How does a binder grip a surface where oily and charged groups lie side by side? Covering nonpolar side chains is generally favorable, but covering a carboxylate strips away water that the binder must replace with polar partners. The target here, an anti-anti-sigma factor from Micrococcales, poses that problem to a 113-residue nanobody.

Target sequence: MPDANSSGQPSRSAGGGRAETGTVQTLLESAYTRLVLSGEVDVALSEELTEAVAEAEAAGLPVRVDVRHVQFMDSSGIALLARLASRTPGRLTLIRPPDVVRFLLEVTRIGDLVDIVEEEPADQGA

Starting nanobody: DVQLQASGGGSVQAGGSLRLSCVASQNTEDMLEMGWYRQVPGSQRERVALIIRDYINYAGSVEGRFTISRDNAKNSIYLQMNNLKPEDSAVYYCRAFLDGDYWGQGTQVTVSS

The two are predicted to dock like this:
Amino acid sequence: MPDANSSGQPSRSAGGGRAETGTVQTLLESAYTRLVLSGEVDVALSEELTEAVAEAEAAGLPVRVDVRHVQFMDSSGIALLARLASRTPGRLTLIRPPDVVRFLLEVTRIGDLVDIVEEEPADQGA
Amino acid sequence: DVQLQASGGGSVQAGGSLRLSCVASQNTEDMLEMGWYRQVPGSQRERVALIIRDYINYAGSVEGRFTISRDNAKNSIYLQMNNLKPEDSAVYYCRAFLDGDYWGQGTQVTVSS
């Protein structure tokens, strides 16, 4: 069952709140590389996450990672963020992290390496 | 380098219980993650129960039935598996993440109906 994970204790009911299969999508834009993560970002995505980091490194642009639809992240997702922060230009931007991601950034100290935004910098009048 | 040894698997009837153990060769308190994943032949490994620092997360399919715990004095984590179902049958792998991924060799759990 690809949706076996819950989004937290209160939403794991059989009729709703089912976790989504994790995905990662890389979009090469003119000024930055966008990664869009969703669902359960864990070891099942290991190859896709490795490929996404390689694409972002090769593009050589600042990176924005949209995490608004992430339901959970294990060390695979945390490692992706750390690698992006260390291997791509500028500070890594995380867009709209949910509480689970914010907590993981805090306990792993990755939050010190990233900028968190609720709206994209380019959307503010660029 | 981290070495992991998992044990405690076996065969049990549905509704039964098993307790898995995983012993690490280094201090478990230093790990970013330790936890249990499982795999049925032909499928990807799926998360079961994780400790990331002190945050504990369970897959929805096992929440309420499985309990992960850590004993740093013994460099070990455990998975107490209660009310087992046939769909829990899999090879269970211990994982540790420190400066990279480390995996144990796995322990087979078989639940018959």

Numbering runs sequentially along each chain, without an antibody numbering scheme. The site combines the target's loop residues Phe72, Met73 and Asp74 with helical residues including Ser75, Ile78, Phe103, Leu104, Val107 and Thr108. Acidic Glu40, Asp42 and Asp99 lie around them.

All structures and binding effects here are computed predictions, with no experimental measurements behind them. Each variant is built on and compared with the baseline, the best design up to that point. Replacements are always in the nanobody.

Q: What does p.Leu32Phe do in CDR1?

A: It gives a poorer predicted binder. Leu32 rests against the target's Thr108, and the larger ring also reaches Ile78 and Val107. The nanobody shifts on the target, however, so the added bulk may be accommodated at the expense of the overall fit. The starting design remains the baseline.

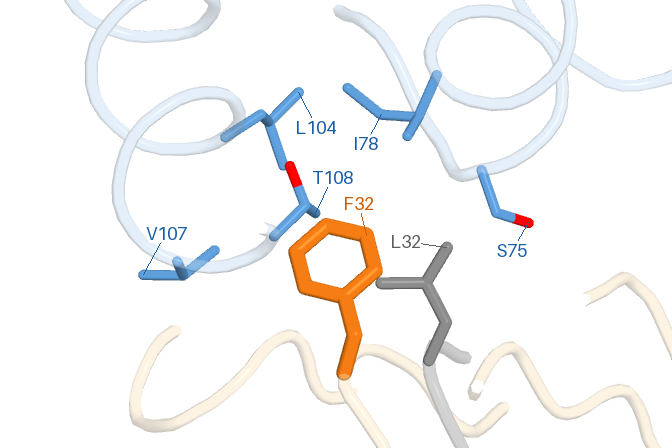
The p.Leu32Phe site, with the old side chain in gray, the new one in orange and target residues, including Ile78, Val107 and Thr108, in blue. Dashes in these pictures mark polar contacts in a single prediction; some don't hold up in repeat predictions, and the text doesn't count them.

Q: How does p.Tyr55Phe + p.Asn57Gln + p.Ala59Trp fare in CDR2?

A: This variant is far inferior by the score. In the baseline, Tyr55 lies against the target's Phe72, Phe103 and Leu104, Asn57 meets Phe72, and Ala59 has no consistent partner. The variant cannot be placed reliably on the target, and no single replacement can be blamed.

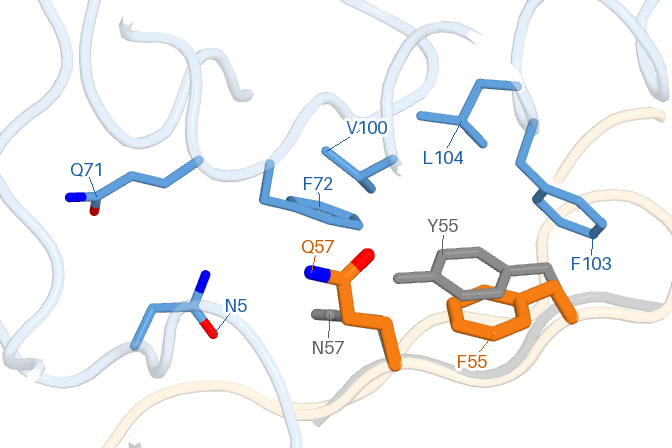
The p.Tyr55Phe + p.Asn57Gln sites, overlaid on the baseline pose near target Phe72, Phe103 and Leu104.

Q: What follows from p.Ile52Trp, also in CDR2?

A: The result is a better predicted binder and becomes the baseline. Ile52 touches only the target's Asp74 and Leu104. Tryptophan keeps both, adds Phe72, Ser75, Ile78 and Thr108, and hydrogen-bonds to the Met73 backbone. In CDR3, Arg95 and Asp101 gain hydrogen bonds to target Ser75, and Phe97 reaches Ile78. The indole probably suits this mixed surface because it joins a broad nonpolar face to an NH donor.

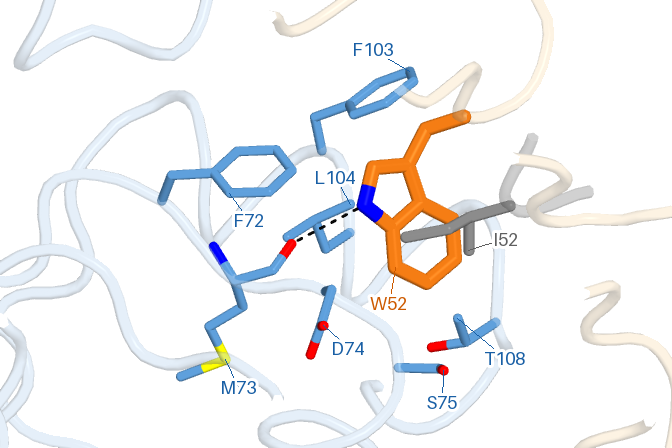
The p.Ile52Trp site with target Phe72, Met73, Asp74, Ser75, Leu104 and Thr108.

Q: With Trp52 in place, what is the effect of p.Tyr55Asn?

A: By the score, it is inferior. Tyr55 now covers the target's Phe72, Phe103 and the Gly8 to Pro10 stretch, with a hydrogen bond to the Gly8 backbone. Asparagine retains only Phe103. The pose moves, and Trp52 loses Phe72 and its bond to Met73, suggesting that the short amide lacks the reach to steady this edge.

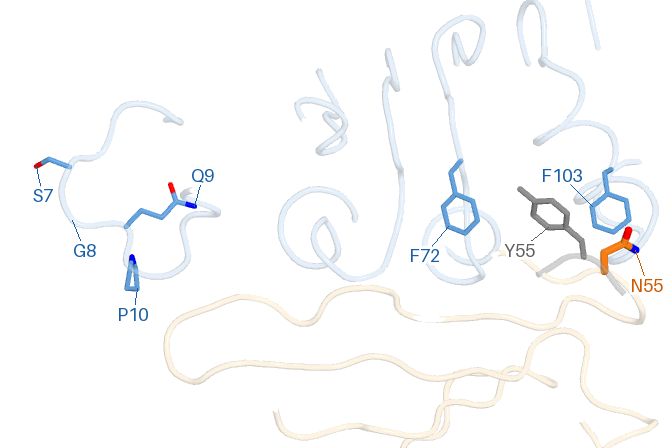
The p.Tyr55Asn site with target Gly8, Gln9, Pro10, Phe72 and Phe103.

Q: How does p.Asn57Phe compare with the baseline?

A: It is a much poorer predicted binder. The ring keeps asparagine's contact with target Phe72 and adds Pro10. Elsewhere, Trp52 loses its Met73 hydrogen bond, Tyr55 leaves Phe72, and Phe97 leaves Ile78. A bulky group here seems to unsettle its neighbors.

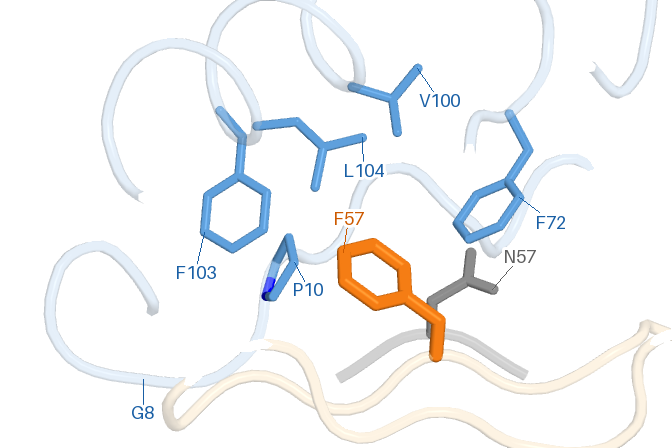
The p.Asn57Phe site with target Pro10 and Phe72.

Q: What happens with p.Arg53Ile in CDR2?

A: The variant proves far inferior by the score. Both side chains lie against target Val107, so the local contact does not explain the drop. Next door, Trp52 loses Phe72 and the Met73 hydrogen bond. One possibility is that a beta-branched residue distorts the loop that presents the indole.

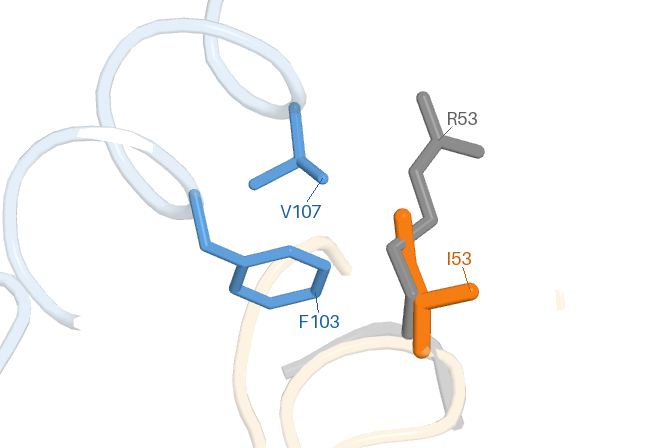
The p.Arg53Ile site with target Phe103 and Val107.

Q: And p.Phe97Val in CDR3?

A: A much poorer predicted binder results. Phe97 spans the target's Ser75 and Ile78, whereas the valine variant has no dependable docking position. Valine is also nonpolar, so the missing property is probably the ring's reach or flat shape.

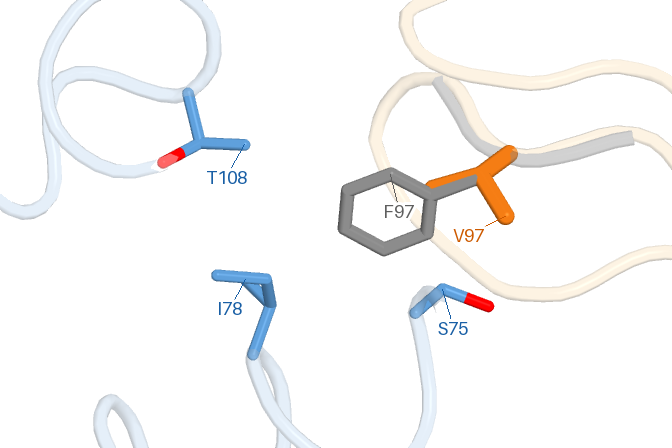
The p.Phe97Val site, overlaid on the baseline pose near target Ser75 and Ile78.

Q: What comes of p.Asn57Gly?

A: It is far inferior by the score. Glycine removes the side chain that meets target Phe72, and the modelled arrangement becomes uncertain. Lost contact or a looser backbone could be responsible. Since phenylalanine also fares badly here, asparagine's modest size may be what fits.

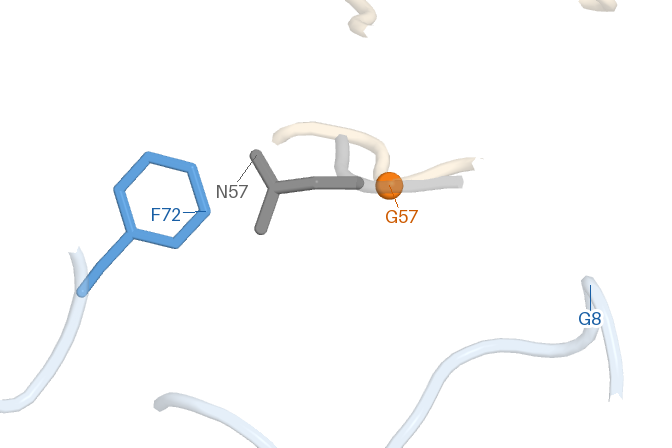
The p.Asn57Gly site with target Gly8 and Phe72.

Q: How does p.Trp52Phe + p.Tyr55Ser + p.Asp101Glu turn out?

A: Together they make a poorer predicted binder. Phe52 sits against the target's Phe103, Leu104 and Val107, without the Met73 bond. Ser55 only grazes Phe103, and Glu101 drops aspartate's bond to Ser75. In the shifted pose, Arg53 bonds to the Val107 backbone and Arg95 reaches Val43, but Arg95 loses Asp74 and Ser76, and framework Gln44 loses its bond to target Ala44. The cost cannot be divided among the replacements.

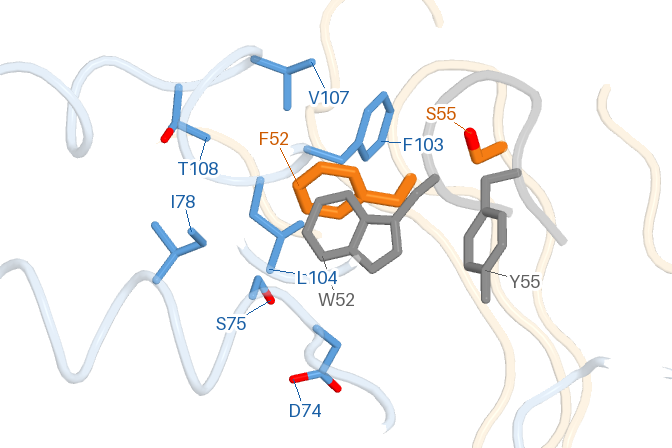
The p.Trp52Phe + p.Tyr55Ser sites with target Asp74, Phe103, Leu104 and Val107.

Q: What is the outcome of p.Arg53Lys + p.Tyr55Arg + p.Phe97Tyr?

A: This combination is superior by the score, and all three replacements enter the baseline. Lys53 keeps the contact with target Val107. Arg55 gives up Phe72 and the Gly8 to Pro10 stretch, but stays on Phe103 and forms a salt bridge with Asp99. Tyr97 keeps Ser75, though not Ile78 in this model. The new charge pair is a plausible source of the gain, but it is not tested alone.

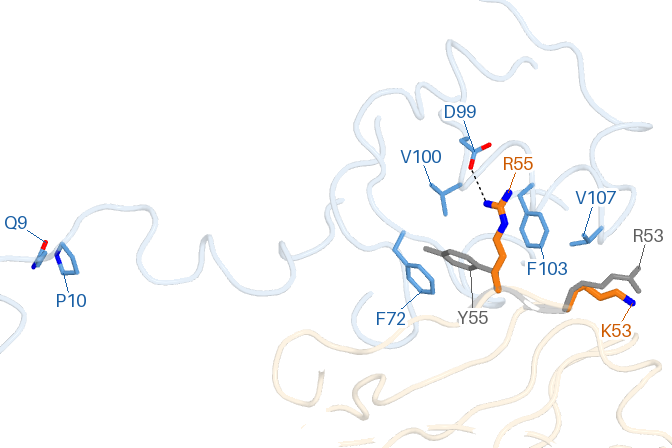
The p.Arg53Lys + p.Tyr55Arg sites with target Asp99, Phe103 and Val107.

Q: What does p.Leu50Lys do in CDR2?

A: It yields a much poorer predicted binder. Leu50 lies on the target's Phe72, and with lysine no trustworthy pose emerges. Although target Asp74 is nearby, placing a charge against the aromatic ring probably costs more than any attraction repays.

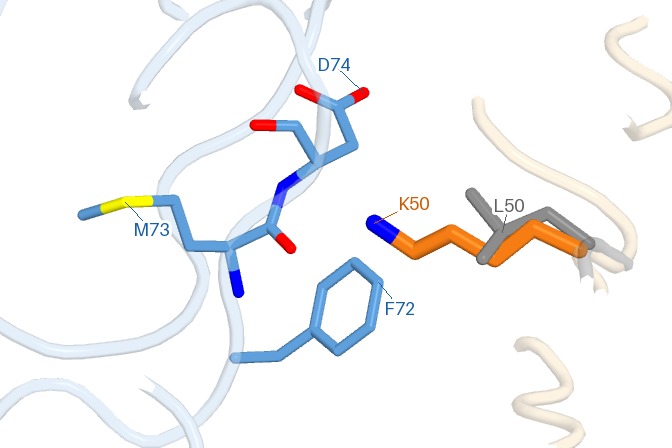
The p.Leu50Lys site, overlaid on the baseline pose near target Phe72, Met73 and Asp74.

Q: How does p.Trp52Phe behave on its own?

A: The variant is inferior by the score. Phenylalanine keeps the target's Asp74, Ser75, Phe103 and Leu104 and adds Val107, but loses Phe72, Ile78, Thr108 and the Met73 hydrogen bond. The nanobody's Asp101 also releases Ser75. Aromatic character alone seems insufficient without the indole's breadth, its NH, or both.

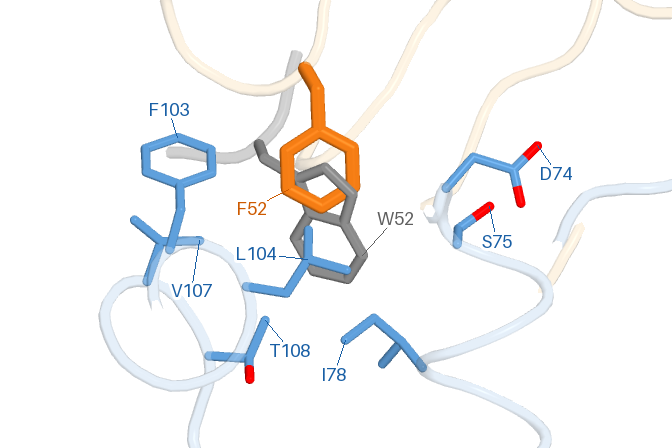
The p.Trp52Phe site with target Asp74, Ser75, Ile78, Phe103, Leu104, Val107 and Thr108.

Q: Where does p.Lys53Tyr + p.Tyr97Glu + p.Asp101Gln stand?

A: It is a far poorer predicted binder. In the baseline, Lys53 meets target Val107, while Tyr97 and Asp101 engage Ser75. The variant cannot be positioned with confidence. Trading a ring for a carboxylate beside an already acidic site is suspect, but the other replacements may contribute.

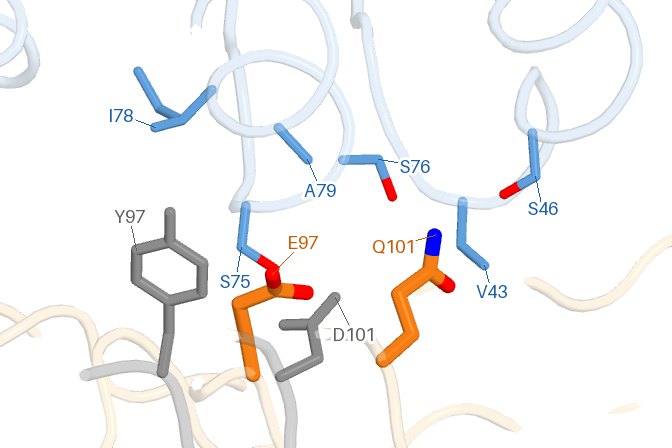
The p.Tyr97Glu + p.Asp101Gln sites with target Ser75, Ser76 and Ile78.

Q: What about p.Leu50Thr + p.Asn57Leu + p.Arg95Tyr?

A: By the score, this set is far inferior. It alters two residues that touch target Phe72 and removes Arg95, which pairs with Asp74 and hydrogen-bonds to Ser75 and Ser76. No reliable complex is predicted, so the nonpolar and polar changes cannot be weighed separately.

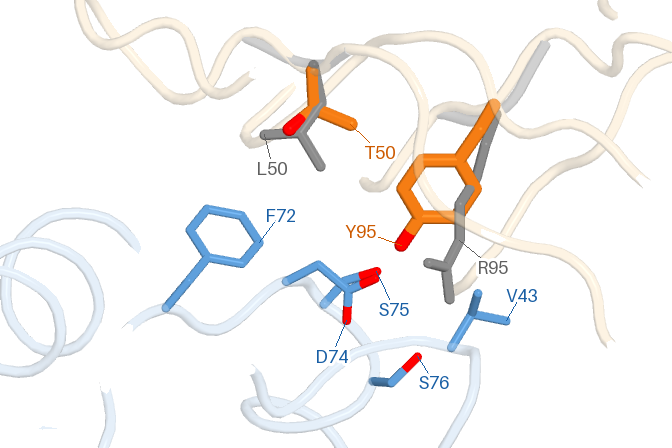
The p.Leu50Thr + p.Arg95Tyr sites, overlaid on the baseline pose near target Phe72, Asp74, Ser75 and Ser76.

Q: How does p.Trp52Gln + p.Arg55Asp + p.Arg95Lys perform?

A: It is a poorer predicted binder. Gln52 preserves the target's Phe72 and the Met73 bond but none of tryptophan's other contacts. Asp55 finds no steady partner and may be repelled by target Asp99. Lys95 bonds only to Ser75. As the pose shifts, the nanobody's Glu33 settles against Asp74 and its Trp103 leaves Val43. No individual effect is isolated here.

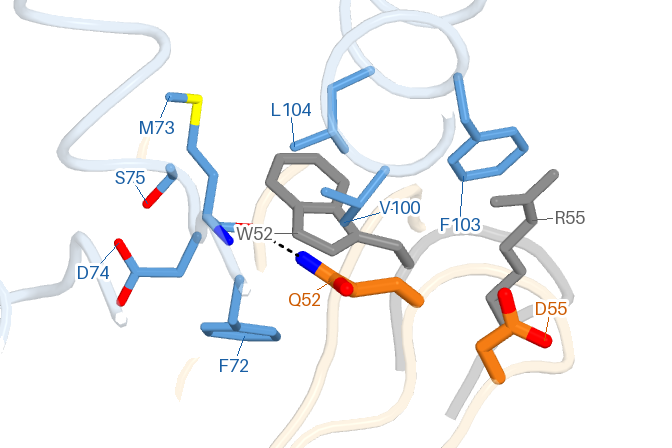
The p.Trp52Gln + p.Arg55Asp sites with target Phe72, Met73, Phe103 and Leu104.

Q: What does the reversion p.Lys53Arg do?

A: The two designs are comparable by the score, and the baseline keeps lysine. Either long, flexible, basic side chain rests against target Val107. This suggests that the earlier gain from p.Arg53Lys + p.Tyr55Arg + p.Phe97Tyr comes from position 55, position 97 or both.

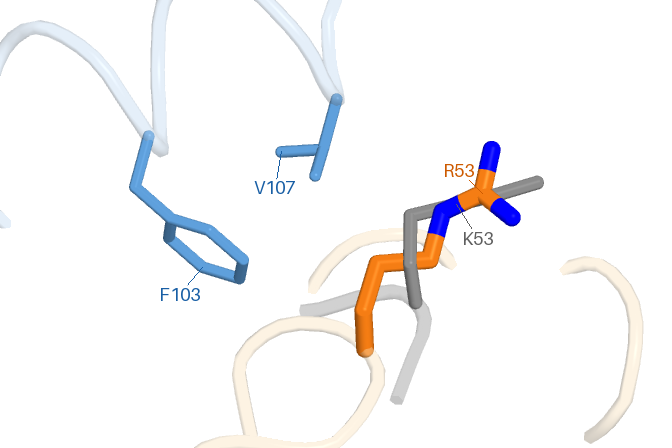
The p.Lys53Arg site with target Phe103 and Val107.

Q: What is the effect of p.Arg95Lys alone?

A: It produces a better predicted binder and joins the baseline. Lysine keeps the hydrogen bond to target Ser75 but loses the Asp74 salt bridge and the Ser76 bond. The nanobody's Glu33 and Leu50 now press against Asp74, while its Trp103 leaves Val43. These contacts do not clearly explain the gain, although a slimmer side chain may let its neighbors settle closer.

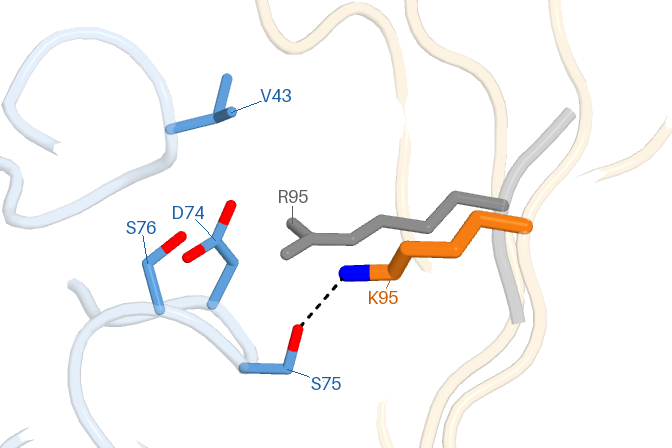
The p.Arg95Lys site with target Val43, Asp74, Ser75 and Ser76.

Q: How does p.Tyr97Lys fare?

A: It is far inferior by the score and is not kept. Tyr97 covers the target's Ser75 and Ile78 in this baseline, whereas lysine hardly reaches Ser75. In CDR1, Leu32 loses Thr108, and Glu33 loses Asp74 and its bond to the Ser75 backbone. As with valine, the result suggests a need for a ring, which may also support CDR1.

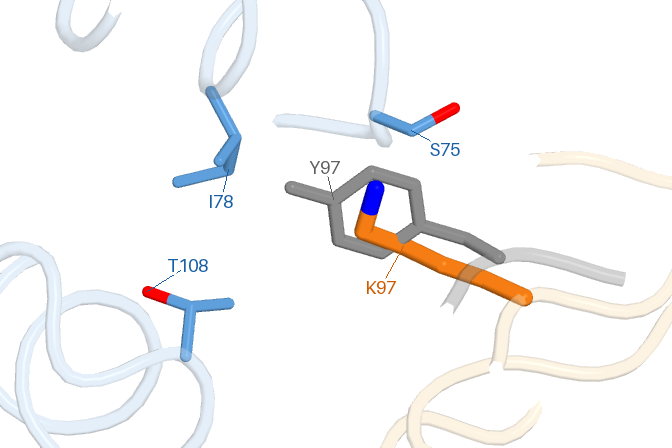
The p.Tyr97Lys site with target Ser75, Ile78 and Thr108.

The best design overall carries p.Ile52Trp + p.Arg53Lys + p.Tyr55Arg + p.Arg95Lys + p.Phe97Tyr. It is a far better predicted binder than the starting nanobody, and its interface is modelled with confidence.

Final nanobody: DVQLQASGGGSVQAGGSLRLSCVASQNTEDMLEMGWYRQVPGSQRERVALIWKDRINYAGSVEGRFTISRDNAKNSIYLQMNNLKPEDSAVYYCKAYLDGDYWGQGTQVTVSS

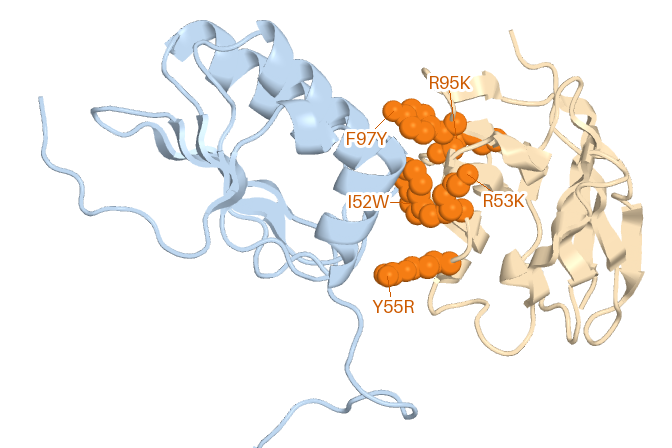
The whole final complex, with the target in pale blue, the nanobody in pale orange and the side chains that differ from the start as orange spheres.

For this target, the predictions favor tryptophan at nanobody position 52, bridging the target's Phe72 loop and the helices beside it while bonding to the Met73 backbone. They also favor an aromatic ring at 97 over target Ser75 and Ile78, and the retention of Leu50 and Asn57 against Phe72.

Around that center, the preferred side chains are long and basic: lysine or arginine at 53 along target Val107, and lysine at 95 near Ser75. Arginine at 55 suits target Phe103 and Asp99, although its benefit appears only in combination. The framework's Tyr37, on target Val43 and Asp74, and Arg47, paired with Glu40 and Asp42, contribute modelled contacts but are never varied.

The predictions disfavor phenylalanine at 32 or 52, lysine at 50, isoleucine at 53, asparagine at 55, phenylalanine or glycine at 57, and valine or lysine at 97. An added contact appears to be worth little if it moves the nanobody or loosens the hold of Trp52.